The binder covers a patch of the CRISPR-associated endoribonuclease Cas2 made of two helices, one rich in acidic residues, and the proline-containing loops beside them. It is an antibody Fv, with residues numbered sequentially along each chain. All structures and binding outcomes here are computed, not measured.

Target sequence: MWMLVMFDLPVDTDENRKAANDFRHDLLDFGFERCQYSVYLRFCEGREQADTWTRRVQAVLPPGGKVYCLYFTDKQYEGIVRFERRQRRKKVKNPDQYQLF

Starting design: VH: EVQLQESGPSLVKPSQTLSLTCSVTGDSILSNIWSWIRKFPGNKLEYMGYITLKGRTYYHPSLKSRISITRDTSKNQYYLQLNSVTTEDTATYYCASLGKGVWGAGTTVTVSS VL: DIVLTQSPATLSVTPGDSVSLSCRASQSVDSNLHWYQQKSHESPRLLIKYAKYLESGIPSRFSGSGSGTDFTLSINSVETEDFGMYFCQQNKSVFITFGGGTKLEIK

In silico complex, binder last:
């Protein structure tokens, strides 16, 4: 299962800009990877792990703006169609299911 | 159920440091944003600041030279220090999680010689 | 600093009356405005989050409206337990602020 966090945060003051940048850093520390500007993805081993990461994201959530957490099955993730410079790209691949540590 | 309890002195002398403890039960200190809020005589509320899961702190500009919010994850507690207090710091102090809508009962602190 | 100005400062009513409390922000907070009730000797209680969403366990006679700079808390048919202080609070910025409050009191 995949978790996507996408957001539009205020950056109109130095303090709001710092809070937004701190949030991006915290998502990277949580093991999210940047997909696009203000769009971050993380693989979760199941719903319970996705719920855990949702709570952790909430615990560093900056005030204001909009933050959405979206959840995809592995099948939905593999079905994502990508275009780069108006060209369709190869499909993304899910990680192996049997990970230890 | 999350519960918050403030503890600390009820009387502090001017120029000293006010130190308060918030004890959190029913949840981990690492699962939330934790705040300090005070209510002055006359019912005015002031948001003092907060601490995040990652230990980041954000303080009201009028307090930033005097305030410190810290935590101890092993005790499941977070703390307020307010340096160089004056009689104008006399208030009821609350610990709170605004996202969960949960507040402590409050502790009244008087700053007086 | 985002200043929240509440009006009126005091509102005297009889139980059964319907009332509206105003909160005006000095700049847009979008929908990042929340309403609290505080009765004497009690902690503040969250009523409305994000301008219009009723918190769980809060009676349906409470409602909120507005966006941007002008917000309203409405109480349809005030009950005796509703008397006390009401505060608005914004979190558009990391510099979270509260309004000065409206005292709802029995006439």
């Amino acid at each position: 299962m995949w978790m996507l966090v996408m957001f539009d945060l205020p950056v109109d003051t130095d303090e709001n800009r710092k809070a937004a940048n701190d949030f991006r850093h915290d998502l990277l520390d949580f093991g999210f990877e940047r997909c696009q500007y203000s769009v971050y993805l993380r693989f979760c081993e199941g719903r319970e792990q996705a719920d855990t990461w949702t709570r952790r994201v909430q615990a560093v959530l900056p005030p204001g703006g909009k933050v959405y957490c979206l959840y995809f099955t592995d099948k939905q993730y593999e079905g994502i169609v990508r275009f780069e410079r108006r060209q369709r790209r190869k499909k993304v691949k899910n990680p192996d299911q049997y990970q230890l540590f | 159920e999350v519960q918050l309890q403030e503890s600390g002195p009820s009387l502090v002398k001017p120029s000293q440091t006010l130190s308060l403890t918030c004890s959190v039960t029913g949840d981990s200190i690492l699962s939330n944003i934790w705040s300090w809020i005070r209510k002055f005589p006359g019912n005015k509320l002031e948001y003092m600041g907060y601490i995040t899961l990652k230990g980041r702190t954000y303080y009201h500009p009028s307090l930033k030279s005097r305030i410190s919010i810290t935590r101890d994850t092993s005790k499941n507690q977070y703390y307020l220090q307010l340096n160089s207090v004056t009689t104008e710091d006399t208030a009821t102090y609350y610990c709170a999680s605004l996202g969960k809508g949960v507040w402590g009962a409050g502790t009244t602190v008087t700053v007086s010689s | 600093d985002i200043v929240l100005t509440q009006s009126p400062a005091t509102l005297s009513v009889t139980p059964g009356d319907s009332v509206s409390l105003s909160c005006r922000a000095s700049q847009s907070v979008d929908s990042n405005l929340h309403w609290y009730q505080q009765k004497s000797h009690e902690s503040p209680r969250l009523l409305i989050k994000y301008a219009k969403y009723l918190e769980s366990g809060i009676p349906s006679r409470f409602s909120g409206s507005g966006s941007g700079t002008d917000f309203t808390l409405s109480i349809n048919s005030v009950e005796t337990e509703d008397f006390g202080m009401y505060f608005c609070q914004q979190n558009k910025s990391v510099f979270i602020t509260f309004g000065g409050g409206t005292k709802l009191e029995i006439k």

Problem: Heavy-chain S31, in CDR-H1, only grazes target R55 and A59. How does S31N look for binding?

Solution: Unremarkable, with predicted binding about unchanged, so the starting design remains the running best. Asparagine grazes the same residues, and this rim position probably offers its amide little to do.

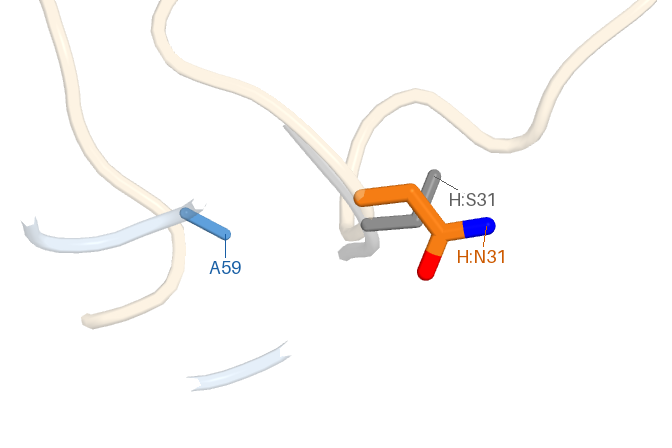
Heavy-chain S31N near target A59, with the old side chain gray, the new one orange and target residues blue. In every panel, a dashed line is a polar contact in that particular model; the discussion ignores those that don't recur across predictions.

Problem: Light-chain F95, in CDR-L3, rests against target E15. Can the F95N variant out-bind the running best?

Solution: Yes, it is predicted to, and F95N is carried forward. Asparagine makes no lasting contact itself, but heavy-chain I33 now reaches target V60 and light-chain I96 reaches target P63. Removing a bulky nonpolar ring from beside a carboxylate may let the binder settle better.

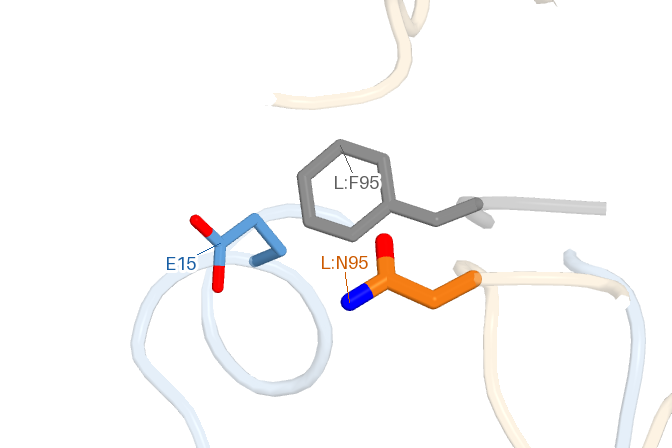
Light-chain F95N near target E15.

Problem: Heavy-chain I33, in CDR-H1, lies against target A59, V60 and L61, while heavy-chain K100, in CDR-H3, just brushes target Q58. Are I33N and K100L together worth making?

Solution: Probably not; predicted binding falls sharply, and both are dropped. The variant has no reliable modelled position on the target. A polar amide on a nonpolar patch is a plausible cause, but the two edits cannot be separated.

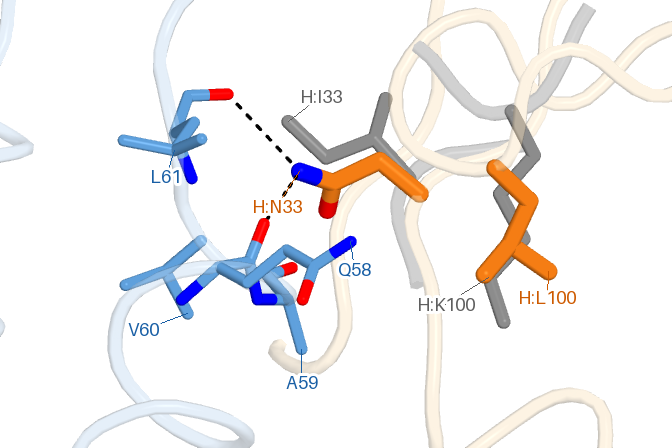
Heavy-chain I33N and K100L with target Q58, A59, V60 and L61.

Problem: Heavy-chain R56, in CDR-H2, forms salt bridges with target D22 and D26. If we swap in R56G, does the binder hold onto the target any differently?

Solution: Yes, its predicted hold is far weaker, and arginine stays. No dependable binding arrangement emerges. Glycine has neither charge nor side chain, so it presumably leaves both aspartates without their partner.

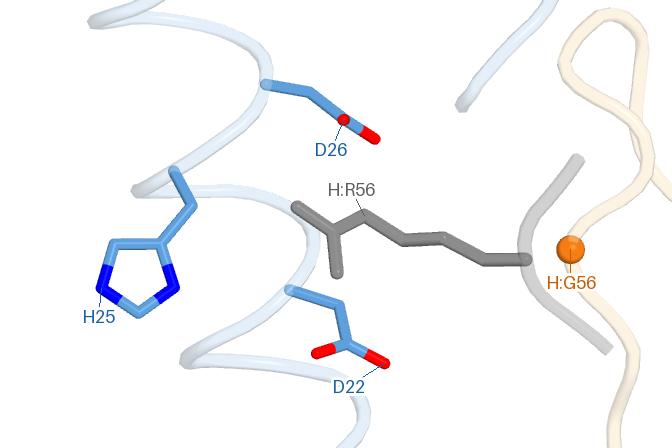
Heavy-chain R56G with target D22, H25 and D26.

Problem: Heavy-chain K100 makes only glancing contact with target Q58. Would K100R tighten or loosen the grip?

Solution: Neither, by prediction, so the running best keeps lysine. Arginine preserves the charge and finds no consistent partner, which suggests that this position sits at the margin of the interface.

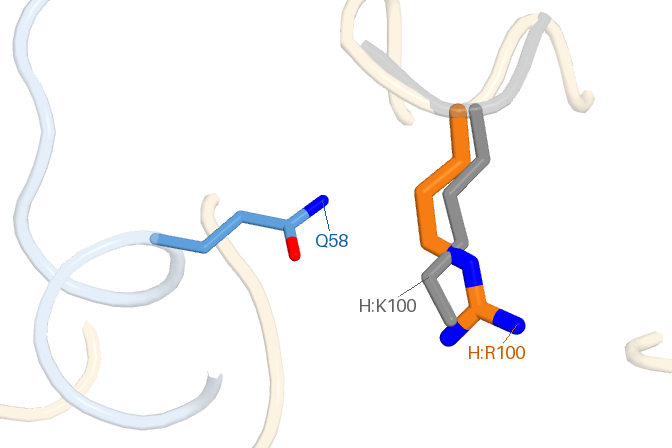
Heavy-chain K100R near target Q58.

Problem: Heavy-chain R56 pairs its positive charge with target D22 and D26. Is R56D harmful or helpful to the complex?

Solution: Very harmful in the prediction, and it is not kept. The binder cannot be placed with confidence. Aspartate cannot make those salt bridges, and its negative charge would be expected to add repulsion from the acidic helix.

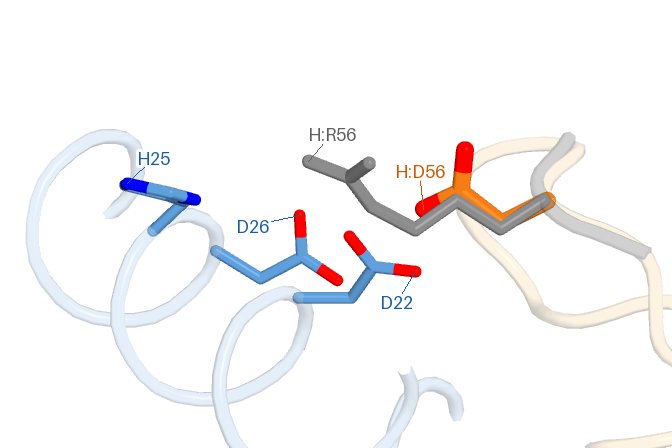
Heavy-chain R56D, laid onto the earlier design's pose, with target D22, H25 and D26.

Problem: Light-chain N32, in CDR-L1, skims target G65, and light-chain I96, in CDR-L3, sits against target P63. How do N32Q and I96W together look for binding?

Solution: Poor; predicted binding deteriorates, and neither is kept. Yet the glutamine hydrogen-bonds to the backbone of target G65, and the tryptophan to that of P63. Heavy-chain Y50 also gains a hydrogen bond to the target L61 backbone, and heavy-chain Y58 meets P63. These contacts do not explain the decline, a reminder that added hydrogen bonds need not improve a design.

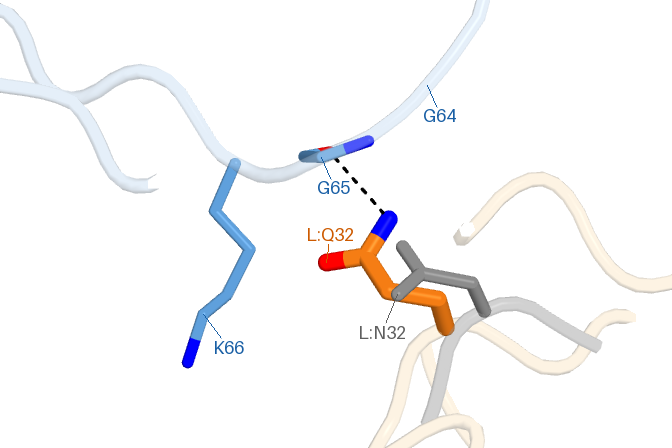
Light-chain N32Q with target G64, G65 and K66.

Problem: Heavy-chain L53, in CDR-H2, nestles among target F30, R56, A59 and V60, and its backbone hydrogen-bonds to that of A59. Can the L53P variant out-bind the running best?

Solution: No, it is predicted to fall far short, and leucine stays. No convincing complex is modelled. Proline has less nonpolar reach, lacks a backbone NH and constrains the loop, so it could spoil both the packing and the hydrogen bond.

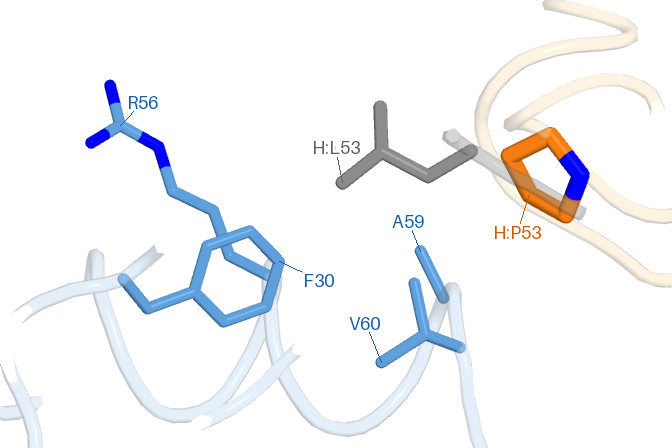
Heavy-chain L53P with target F30, R56, A59 and V60.

Problem: Heavy-chain K54, in CDR-H2, lies along target D26, F30 and V60 and forms a salt bridge with D29. Light-chain K92, in CDR-L3, lightly touches target P10, G64 and G65. Are K54M and K92T together worth making?

Solution: Probably, yes. A gain in binding is predicted, and both join the running best. Methionine keeps the packing without the salt bridge. Threonine stays peripheral, now also brushing target P63, while light-chain I96 loses its contact there. An uncharged chain may suit target F30 and V60 better than lysine does, though neither edit can be credited alone.

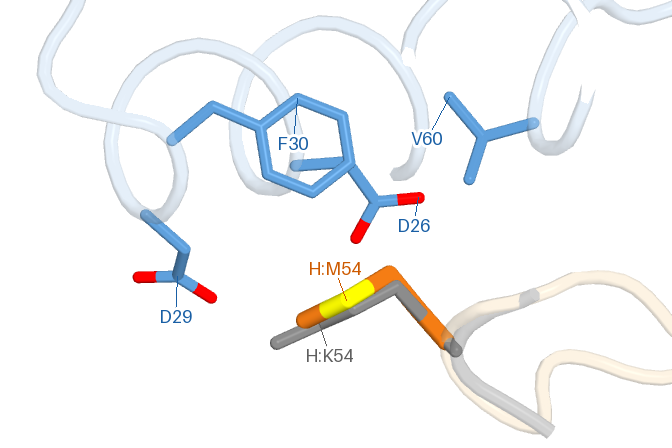
Heavy-chain K54M with target D26, D29, F30 and V60.

Problem: Heavy-chain Y58, in CDR-H2, leans on target K18 and A19 and hydrogen-bonds to D22. If we swap in Y58N, does the binder hold on any differently?

Solution: Yes, it is predicted to hold on better, and Y58N is carried forward. Asparagine contacts target E15 instead and hydrogen-bonds to its backbone. Heavy-chain P61, in the framework, also meets E15, and new hydrogen bonds link light-chain S93 to target N16 and light-chain N95 to target T13. Heavy-chain I33 slips off target A59. The smaller side chain probably lets the binder draw closer to the polar start of the acidic helix.

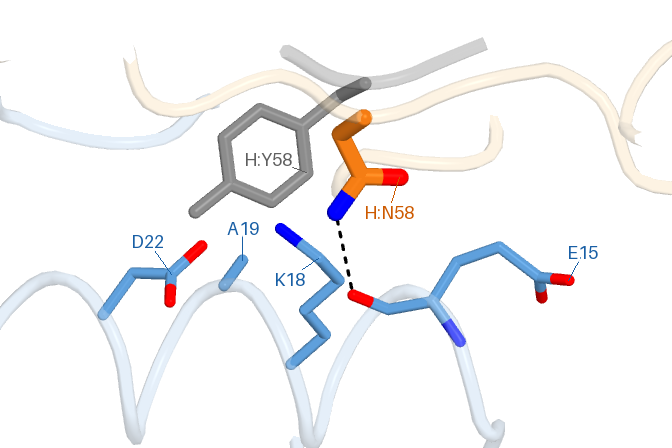
Heavy-chain Y58N with target E15, K18, A19 and D22.

Problem: Heavy-chain I33 now rests on target V60 and L61, and heavy-chain Y50, in CDR-H2, on target P63. Would I33L with Y50W tighten or loosen the grip?

Solution: Loosen it greatly, by prediction, so both are dropped. Leucine shifts to target P63, and tryptophan only grazes target A19 and P63. Heavy-chain R56 gains a salt bridge with target D29, but heavy-chain T52 loses target V60, and heavy-chain L53 loses both target R56 and its backbone bond to A59. The altered shapes appear to push CDR-H2 out of its seat.

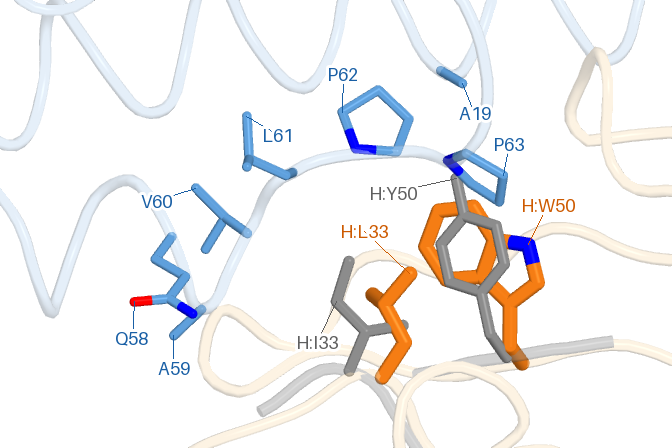
Heavy-chain I33L and Y50W with target A19 and Q58 through P63.

Problem: Heavy-chain I33 touches target V60 and L61, while heavy-chain L53 fills the space among target F30, R56, A59 and V60 and bonds to the A59 backbone. Is I33M with L53D harmful or helpful to the complex?

Solution: Predicted to be very harmful, and the running best stands. No trustworthy placement is found. Burying a carboxylate in a largely nonpolar site is the likelier cause, although the methionine may contribute.

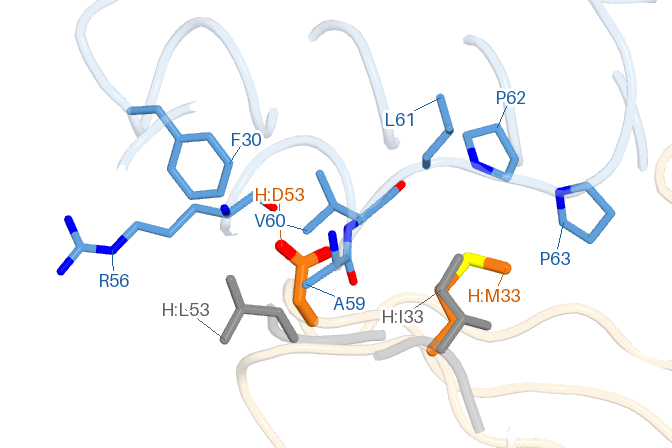
Heavy-chain L53D and I33M, laid onto the earlier design's pose, with target F30, R56 and A59 through P63.

Problem: Heavy-chain Y50 sets its ring against target P63. How does Y50W alone look for binding?

Solution: Poor; predicted binding declines, and tyrosine stays. Tryptophan contacts target P62 and P63. Heavy-chain I33 regains target A59, and light-chain N91 replaces light-chain I96 against P63, so the larger ring may disturb the fit around this loop. The decline is smaller than with I33L included, suggesting that the leucine adds a cost of its own in that pair.

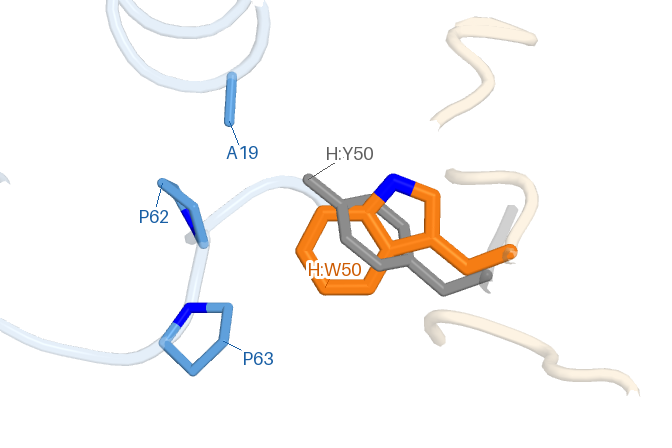
Heavy-chain Y50W with target A19, P62 and P63.

Problem: Heavy-chain Y50 offers target P63 a flat aromatic face. Can the Y50A variant out-bind the running best?

Solution: No, predicted binding falls far short, and the edit is discarded. Alanine keeps no regular contact. Heavy-chain I33 regains target A59, but heavy-chain N58 lets go of target E15 and light-chain S93 of target P10. Tyrosine seems to be the size that supports both the proline and the surrounding interface.

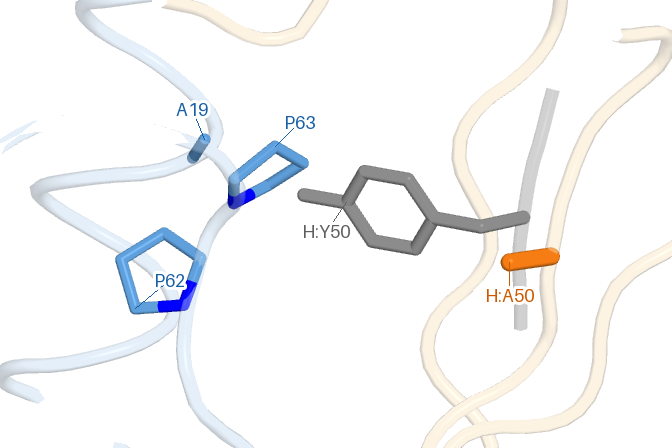
Heavy-chain Y50A with target A19, P62 and P63.

Problem: Heavy-chain S31 is in faint contact with target A59. Is S31I worth making?

Solution: Probably not; binding is predicted to fall, so serine stays. Isoleucine touches A59 just as faintly, while heavy-chain L53 loses its backbone bond to that residue. Since asparagine is tolerated here in the starting design, the branched, nonpolar shape may be what unsettles the neighboring loop.

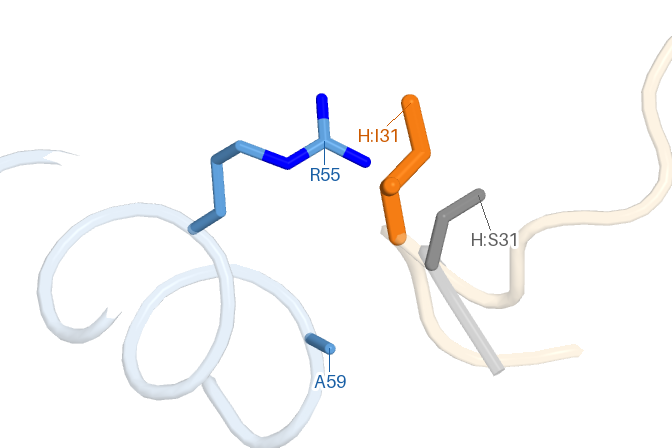
Heavy-chain S31I with target R55 and A59.

Problem: Heavy-chain R56 both lies against and forms salt bridges with target D22 and D26. If we swap in R56L, does the binder hold on any differently?

Solution: Yes, it is predicted to lose much of its hold, and arginine stays. The modelled placement is again unreliable. Leucine supplies bulk without charge, so together with glycine and aspartate it points to the salt bridges as the likely need.

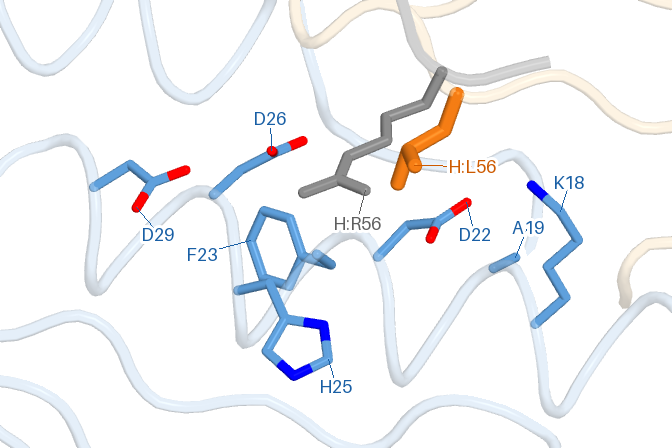
Heavy-chain R56L, laid onto the earlier design's pose, with target D22, H25, D26, D29 and nearby residues.

The overall best carries heavy-chain K54M and Y58N with light-chain K92T and F95N. It is predicted to bind far better than the starting design, with a confidently modelled interface.

Final design: VH: EVQLQESGPSLVKPSQTLSLTCSVTGDSILSNIWSWIRKFPGNKLEYMGYITLMGRTNYHPSLKSRISITRDTSKNQYYLQLNSVTTEDTATYYCASLGKGVWGAGTTVTVSS VL: DIVLTQSPATLSVTPGDSVSLSCRASQSVDSNLHWYQQKSHESPRLLIKYAKYLESGIPSRFSGSGSGTDFTLSINSVETEDFGMYFCQQNTSVNITFGGGTKLEIK

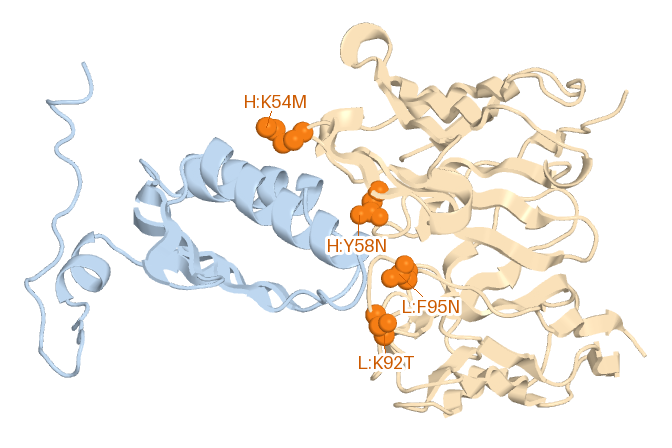
The whole final complex, with the target pale blue, the binder pale orange and side chains that differ from the start as orange spheres.

The predictions favor an interface centered on CDR-H2. Target D22 and D26 call for a long, positive side chain, supplied by heavy-chain R56. The patch around target F30, A59, V60 and L61 suits nonpolar heavy-chain I33, L53 and M54, with the backbone bond from L53 to A59 intact. Target P63 is best served by tyrosine at heavy-chain 50, among the residues tried.

Around target T13, E15 and N16, the predictions prefer small polar side chains to aromatic rings. Heavy-chain N58 and light-chain S93 and N95 all hydrogen-bond there, while the light-chain N91 backbone bonds to target G64.

They argue against removing or reversing the charge at heavy-chain 56, placing proline or probably an acid at heavy-chain 53, enlarging or shrinking the ring at heavy-chain 50, and putting isoleucine at heavy-chain 31. Every variant altering heavy-chain I33 also fares badly in prediction, though always alongside another edit.